User: The target is an aminoglycoside 6'-N-acetyltransferase from Bacillaceae, or possibly one domain of it: MIYQTGPLSVRLLKRSDNLLLQKWLSDPAVLEFYEGRDRPFDLKSVNQKFFDRDDGVKRCLVEYEGAGIGYIQFYELDEETRELYGYSDFIGTVYGTDQFISETEYWNKGIGTLLVKAMADYLLHKKQAGNADYT

The starting design is a 63-residue minibinder: MLDFVFNEDGSEALIYDEDGNLIGHAEFEDDPENPYKKTAIIILRDPEQPDKPIAIPATMLGN

The predicted pose of the binder on its target:
Amino acid sequence: MIYQTGPLSVRLLKRSDNLLLQKWLSDPAVLEFYEGRDRPFDLKSVNQKFFDRDDGVKRCLVEYEGAGIGYIQFYELDEETRELYGYSDFIGTVYGTDQFISETEYWNKGIGTLLVKAMADYLLHKKQAGNADYT
Amino acid sequence: MLDFVFNEDGSEALIYDEDGNLIGHAEFEDDPENPYKKTAIIILRDPEQPDKPIAIPATMLGN
Repeated sequence: MIYQTGPLSVRLLKRSDNLLLQKWLSDPAVLEFYEGRDRPFDLKSVNQKFFDRDDGVKRCLVEYEGAGIGYIQFYELDEETRELYGYSDFIGTVYGTDQFISETEYWNKGIGTLLVKAMADYLLHKKQAGNADYT
Repeated sequence: MLDFVFNEDGSEALIYDEDGNLIGHAEFEDDPENPYKKTAIIILRDPEQPDKPIAIPATMLGN
């Protein structure tokens, strides 16, 4: 469990989540708004993109009332990526986050905003507490 | 939990801690080419920890 706030929870991906990710990323309705993708993912592509990586990105499932509804990832930017994103002069830590609500019936209910608030709260308290073990 | 206090159109928020201290702000922007995508920049500058600010560039697909 990364965090929970009310009905919303975020946990690290587990390998068996690959089937849910494949369901979403092979659905033409989802692919219509999924950035940078024009072909369905097969299971091999899902495993390669989301599981068979060693890049320091924390990849998580978003659950609402126990149902998987989306995905969020977060990562600390290194010096090269900070420069690419325009943060070379920022004195402090930069965390990239990318969130995706895959189940469209959950749109327009304030869930996206709640997820942003919860992630910001988590990252602030993670930095203050010195808690670094997420593996 | 941090408290985000949004302006009227939701494009900016002031961010307060549990004690009511102003510790940050966020700016939100709609993606001009994808109506389902927003981006945000969240800056947290806790006055009690001025040497440890945090920036959170965010992308949000499906809201």

Where does it sit?

Advisor: The binder's fifth strand pairs with the target strand from T93 to I101, while its side chains reach the helix carrying V116, A120 and L124 and an aromatic patch around F33 and W107. All structures and outcomes here are computed, with no experimental test behind them. Names like F33 mean target residues; numbered positions belong to the binder.

User: What comes of M to I at position 1, F to A at 4, F to L at 6 and I to M at 56?

Advisor: The variant underperforms in silico against the starting design, the initial parent sequence. Position 56 additionally reaches M119, but the smaller side chains at 4 and 6 let go of K117 and T113, and position 1 only grazes D121. Thinner coverage of the helix may be the cost.

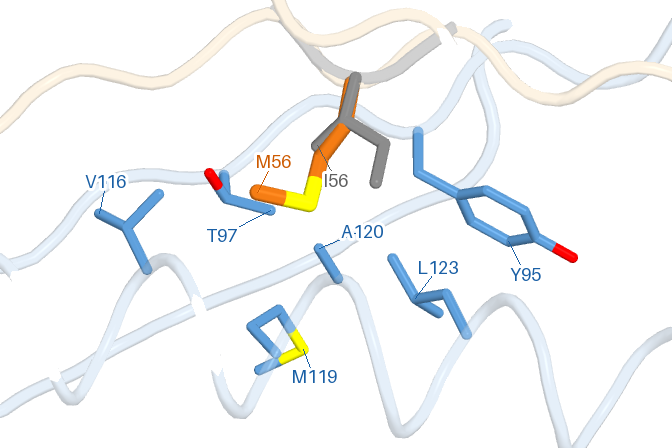
I to M at position 56 near Y95, T97, M119, A120 and L123, with the old side chain gray, the new one orange and target residues blue. Each close-up shows one of several predicted models, with close polar atoms joined by dashes; the text follows the consensus of the predictions, so the two can differ.

User: And F to Y at position 4, I to M at 54 and M to R at 60?

Advisor: The modelled interface deteriorates sharply. In the parent sequence, position 4 meets K117, 54 meets Y95, L124 and K127, and 60 meets Q99 and V116. The variant cannot be placed reliably, so its contacts are unknown. Burying arginine's charge beside V116 is one possible problem.

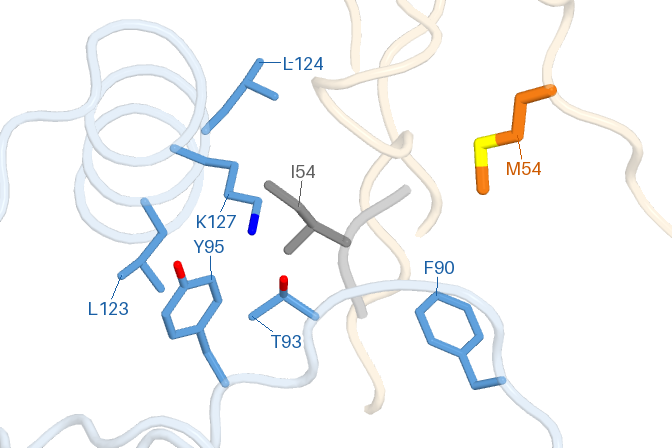
I to M at position 54, overlaid on the parent sequence's pose near Y95, L124 and K127.

User: How about F to M at position 4, Y to E at 36 and A to G at 58?

Advisor: Together they are predicted to be neutral, so the parent sequence stays. Methionine still meets K117, glutamate still lies against F33 and W107, and position 58 still skims T97. Loop position 36 apparently need not be aromatic to reach that patch.

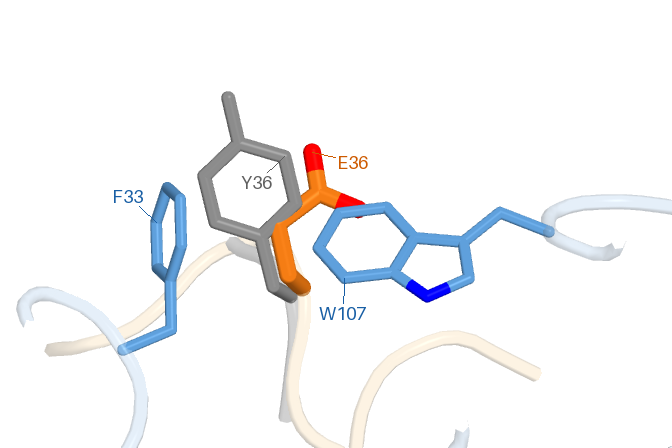
Y to E at position 36 beside F33 and W107.

User: What does K to E at position 52 do?

Advisor: The modelled interaction is essentially unchanged. The lysine in this loop has no lasting partner on the target. Glutamate hydrogen-bonds to N131, perhaps gaining little because water competes for such bonds.

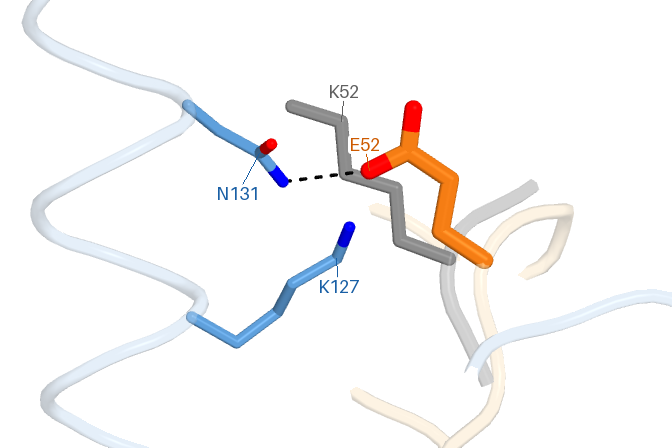
K to E at position 52 near K127 and N131.

User: What about Y to H at position 36, P to E at 57, G to N at 62 and N to D at 63?

Advisor: This variant outperforms in silico and becomes the parent sequence. Aspartate 63 keeps the backbone bond to N108 and adds hydrogen bonds to the backbone of I111, G112 and T113 and to the T113 side chain. These residues begin a helix, where free NH groups suit a negative charge.

Asparagine 62 bonds to the I101 backbone and rests against W107, which glycine hardly reaches. Glutamate 57 bonds to Y87 and supplies the backbone NH that proline lacks, extending the strand pairing at Y95. Histidine 36 keeps F33 and W107. No edit can be credited alone.

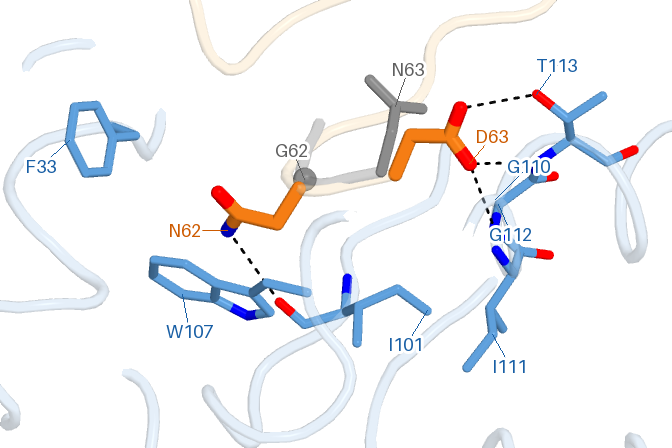
N to D at position 63 and G to N at 62, near I101, W107, I111, G112 and T113.

User: What happens with K to M at position 38, I to A at 56 and E to Q at 57?

Advisor: The modelled interaction gets much weaker. Isoleucine 56 lies against A120 and L123, whereas alanine only brushes Y95 and L123, probably leaving a hydrophobic gap. Glutamine 57 keeps its hydrogen bonds but fits less closely against Y87, and position 38 loses a faint touch on T113.

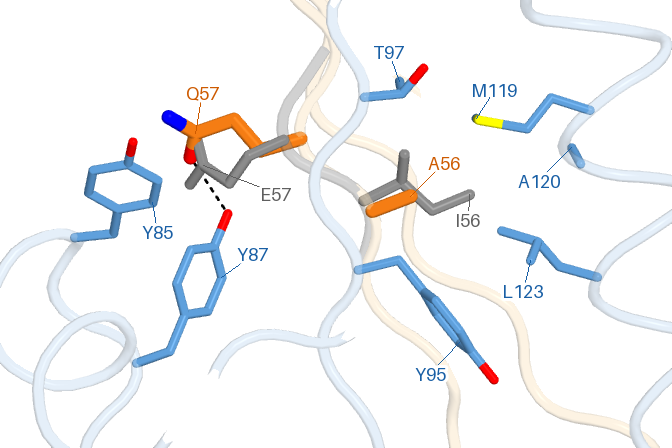
E to Q at position 57 and I to A at 56, near Y87, Y95, A120 and L123.

User: And F to V at position 6?

Advisor: It is predicted to be neutral. In this parent sequence, the phenylalanine on the first strand only grazes T113, so little seems lost when valine falls short.

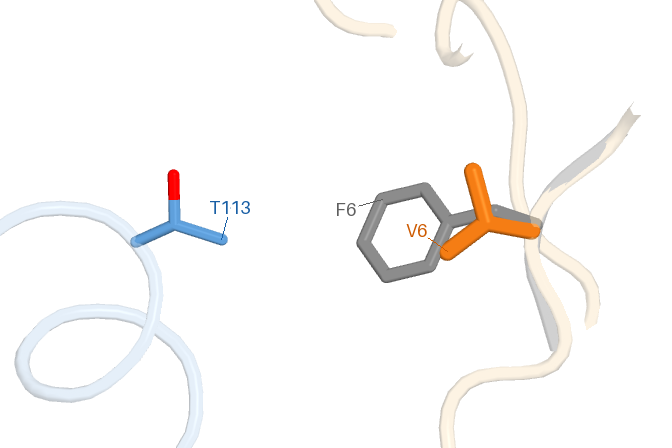
F to V at position 6 near T113.

User: How do I to T at position 43, P to V at 47 and M to I at 60 fare?

Advisor: The modelled interface improves, and all three edits carry forward. Position 43 loses a marginal touch on F90, 47 stays off the target, and 60 keeps Q99, G112 and V116. These contacts do not explain the gain, although branched isoleucine generally suits a strand and might steady this one.

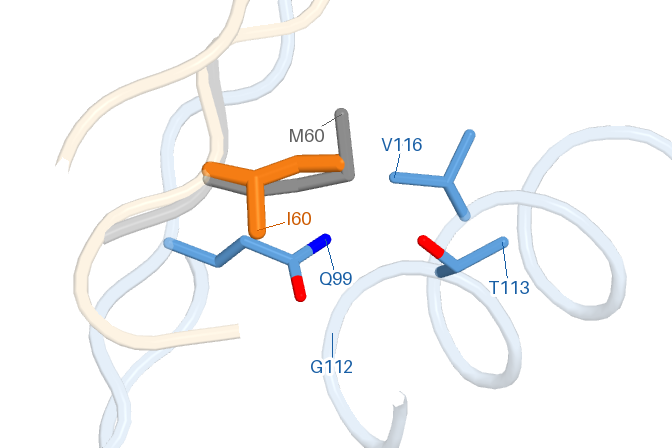
M to I at position 60 near Q99, G112 and V116.

User: What about I to T at position 41?

Advisor: The variant performs much like the parent sequence in silico. Both side chains merely skim Y87 from the fourth strand, so the added polarity probably matters little.

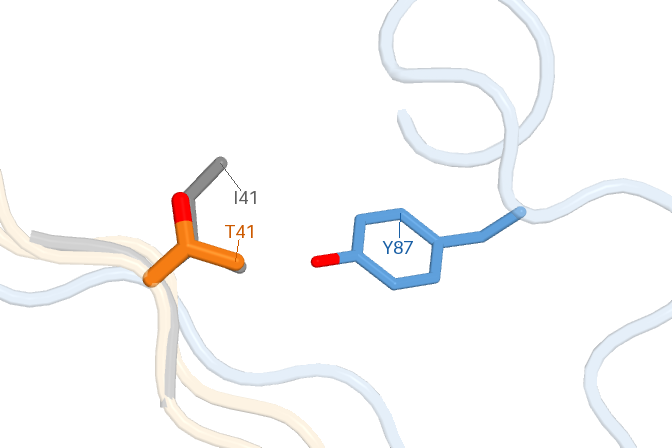
I to T at position 41 near Y87.

User: And R to Y at position 45, A to D at 55, A to L at 58 and D to Q at 63?

Advisor: The combination is predicted to be strongly deleterious. Glutamine 63, longer and uncharged, loses the bonds to I111, G112 and T113. Aspartate 55 bonds to Y87 but puts a charge beside hydrophobic F90 and V94. Either could outweigh leucine 58's added contacts with T97 and Q99. Position 45 also drops a slight contact with I91.

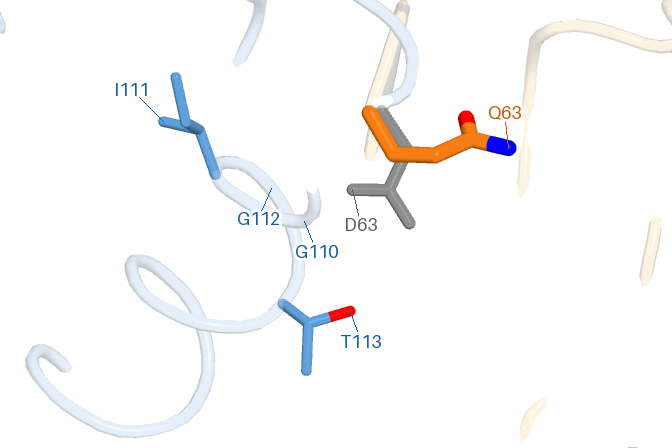
D to Q at position 63 near G110, I111, G112 and T113.

User: What does K to E at position 52 do in the current parent sequence?

Advisor: Here it underperforms in silico, though it is neutral in the starting design. Glutamate forms a salt bridge with K127 where lysine has no stable contact, which does not account for the loss. An attractive charge pair need not help overall.

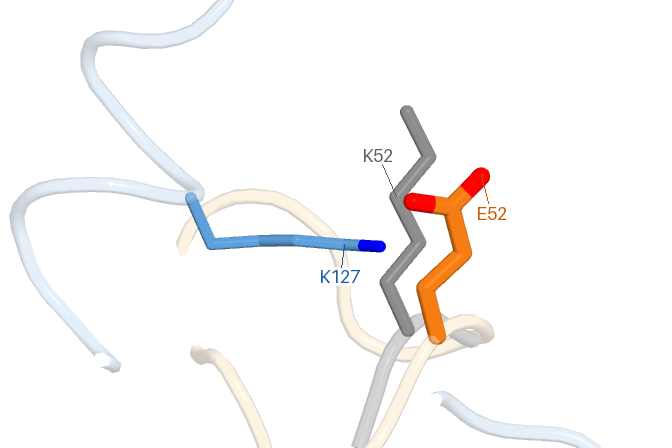
K to E at position 52 near K127.

User: How about F to Y at position 6, I to F at 23, E to L at 57 and L to R at 61?

Advisor: The modelled interface deteriorates markedly. Leucine 61 nestles among F33, Y34 and F100. Arginine keeps F100 and bonds to the F33 backbone, but gives up close contact with F33 and Y34, suggesting a poor match for this aromatic patch. Leucine 57 reaches V94 but cannot hydrogen-bond to Y87. Phenylalanine 23 settles against L124, while position 6 stays peripheral.

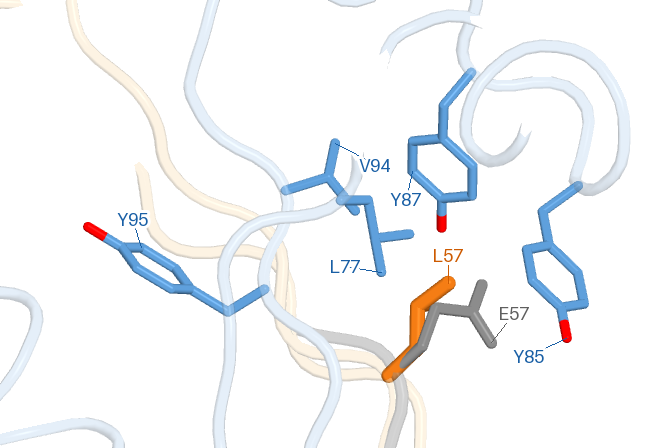
E to L at position 57 near Y85, Y87 and V94.

User: And M to G at position 1?

Advisor: The edit is predicted to be beneficial and joins the parent sequence. Methionine rests against A118 and D121, while glycine hardly meets D121. The contacts offer no clear reason; a bulky terminal side chain may simply be awkward to accommodate.

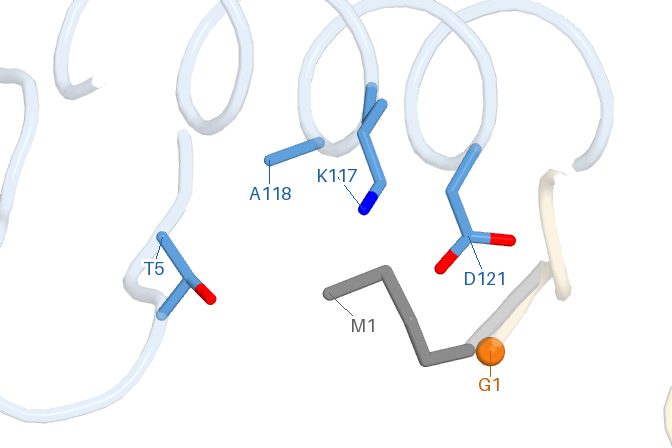
M to G at position 1 near A118 and D121.

User: What about A to V at position 55?

Advisor: The modelled interaction gets weaker. Valine keeps alanine's neighbours, Y87, F90 and V94, and its backbone bonds to T93 and Y95. No lost contact explains this, but the space may be too tight for more than a methyl group.

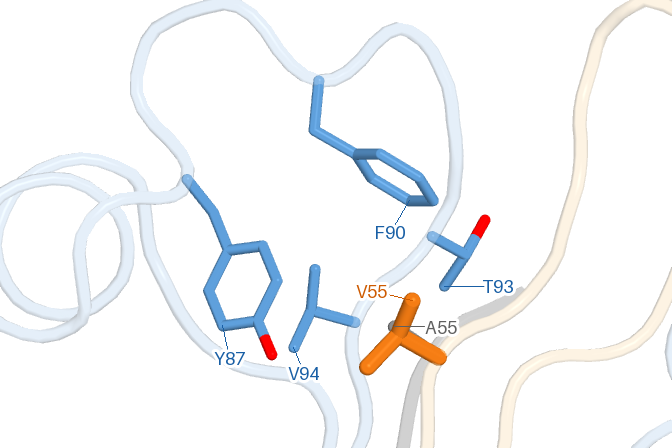
A to V at position 55 near Y87, F90 and V94.

User: What comes of F to Y at position 28, I to R at 54, A to G at 58 and I to L at 60?

Advisor: The variant underperforms in silico. Arginine 54 keeps L124 but loses Y95 and L123, and glycine 58 no longer reaches V116. Positions 28 and 60 keep their partners. Reduced hydrophobic contact is a plausible cause, though glycine 58 also appears in a neutral variant.

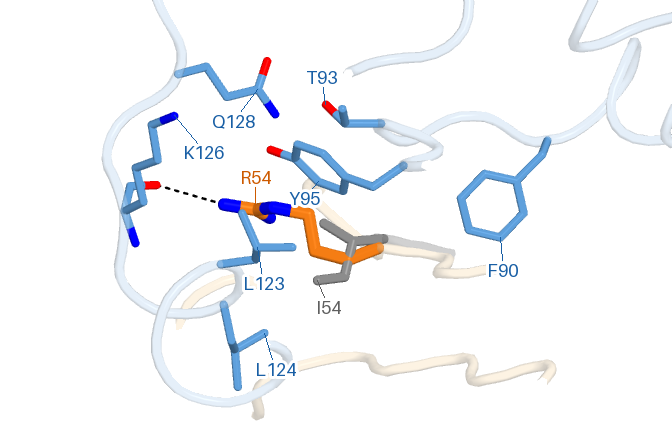
I to R at position 54 near Y95, L123 and L124.

User: And L to A at position 2, E to D at 57 and L to K at 61?

Advisor: These are predicted to be deleterious together. Alanine 2 has a backbone bond to D121 but loses leucine's contact with A120 and L124. Lysine 61, like arginine, trades close contact with F33 and Y34 for a bond to the F33 backbone. Aspartate 57 preserves glutamate's contacts, so the other edits are likelier causes.

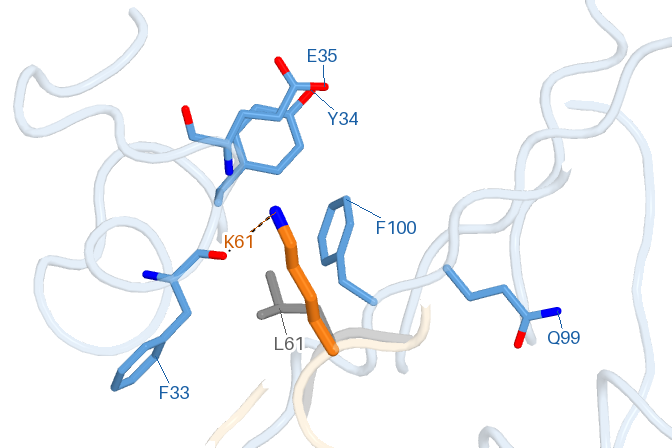
L to K at position 61 near F33, Y34 and F100.

User: How about I to W at position 23, H to V at 36, I to F at 56 and E to S at 57?

Advisor: The modelled interaction gets far weaker. Tryptophan 23 leans on L124, and phenylalanine 56 adds Y95, T97, V116 and M119, possibly crowding the space between strand and helix. Serine 57 loses the Y87 bond, valine 36 loses W107, and the unedited position 61 slips off F33 and Y34.

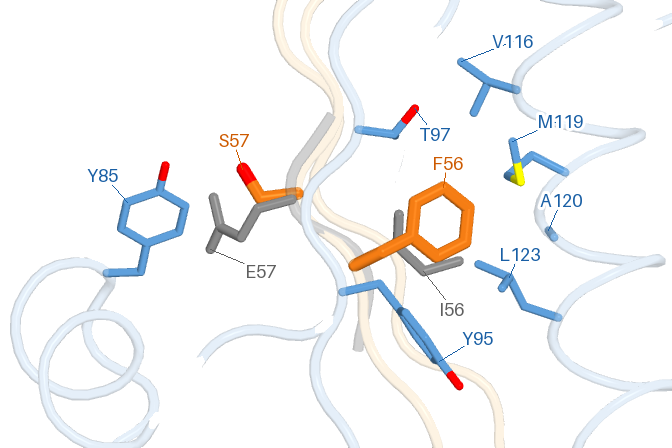
I to F at position 56 and E to S at 57, near Y85, Y95, V116, M119 and L123.

User: Which design comes out best overall?

Advisor: The parent sequence with G1, H36, T43, V47, E57, I60, N62 and D63 as its own edited residues far outperforms the start in silico, with a confidently predicted interface: GLDFVFNEDGSEALIYDEDGNLIGHAEFEDDPENPHKKTAIITLRDVEQPDKPIAIEATILND

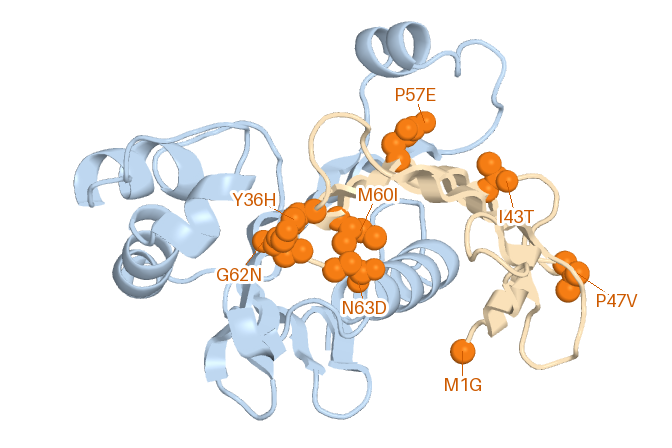
The final complex, with the target pale blue, the binder pale orange and side chains that differ from the start as orange spheres.

User: What does this target want from a binder?

Advisor: The predictions favor a strand at positions 53 to 61, paired with the backbone from T93 to I101. It carries medium-sized hydrophobic side chains: isoleucines at 54 and 56 toward L123 and its neighbours, isoleucine at 60 against V116, and leucine at 61 among F33, Y34 and F100. Leucine 2 adds coverage of the helix. Small residues are favored at 55 and 1.

The favored polar anchors are glutamate 57 at Y87, asparagine 62 at I101 and aspartate 63 at the helix beginning with I111. Positions 6 and 41 look tolerant.

The predictions argue against positive charges at 54, 60 and 61, much smaller or bulkier residues at 56, extra bulk at 55, glutamate at 52, and losing the aspartate at 63. Apart from positions 1, 6, 41, 52 and 55, these preferences are inferred from combined edits.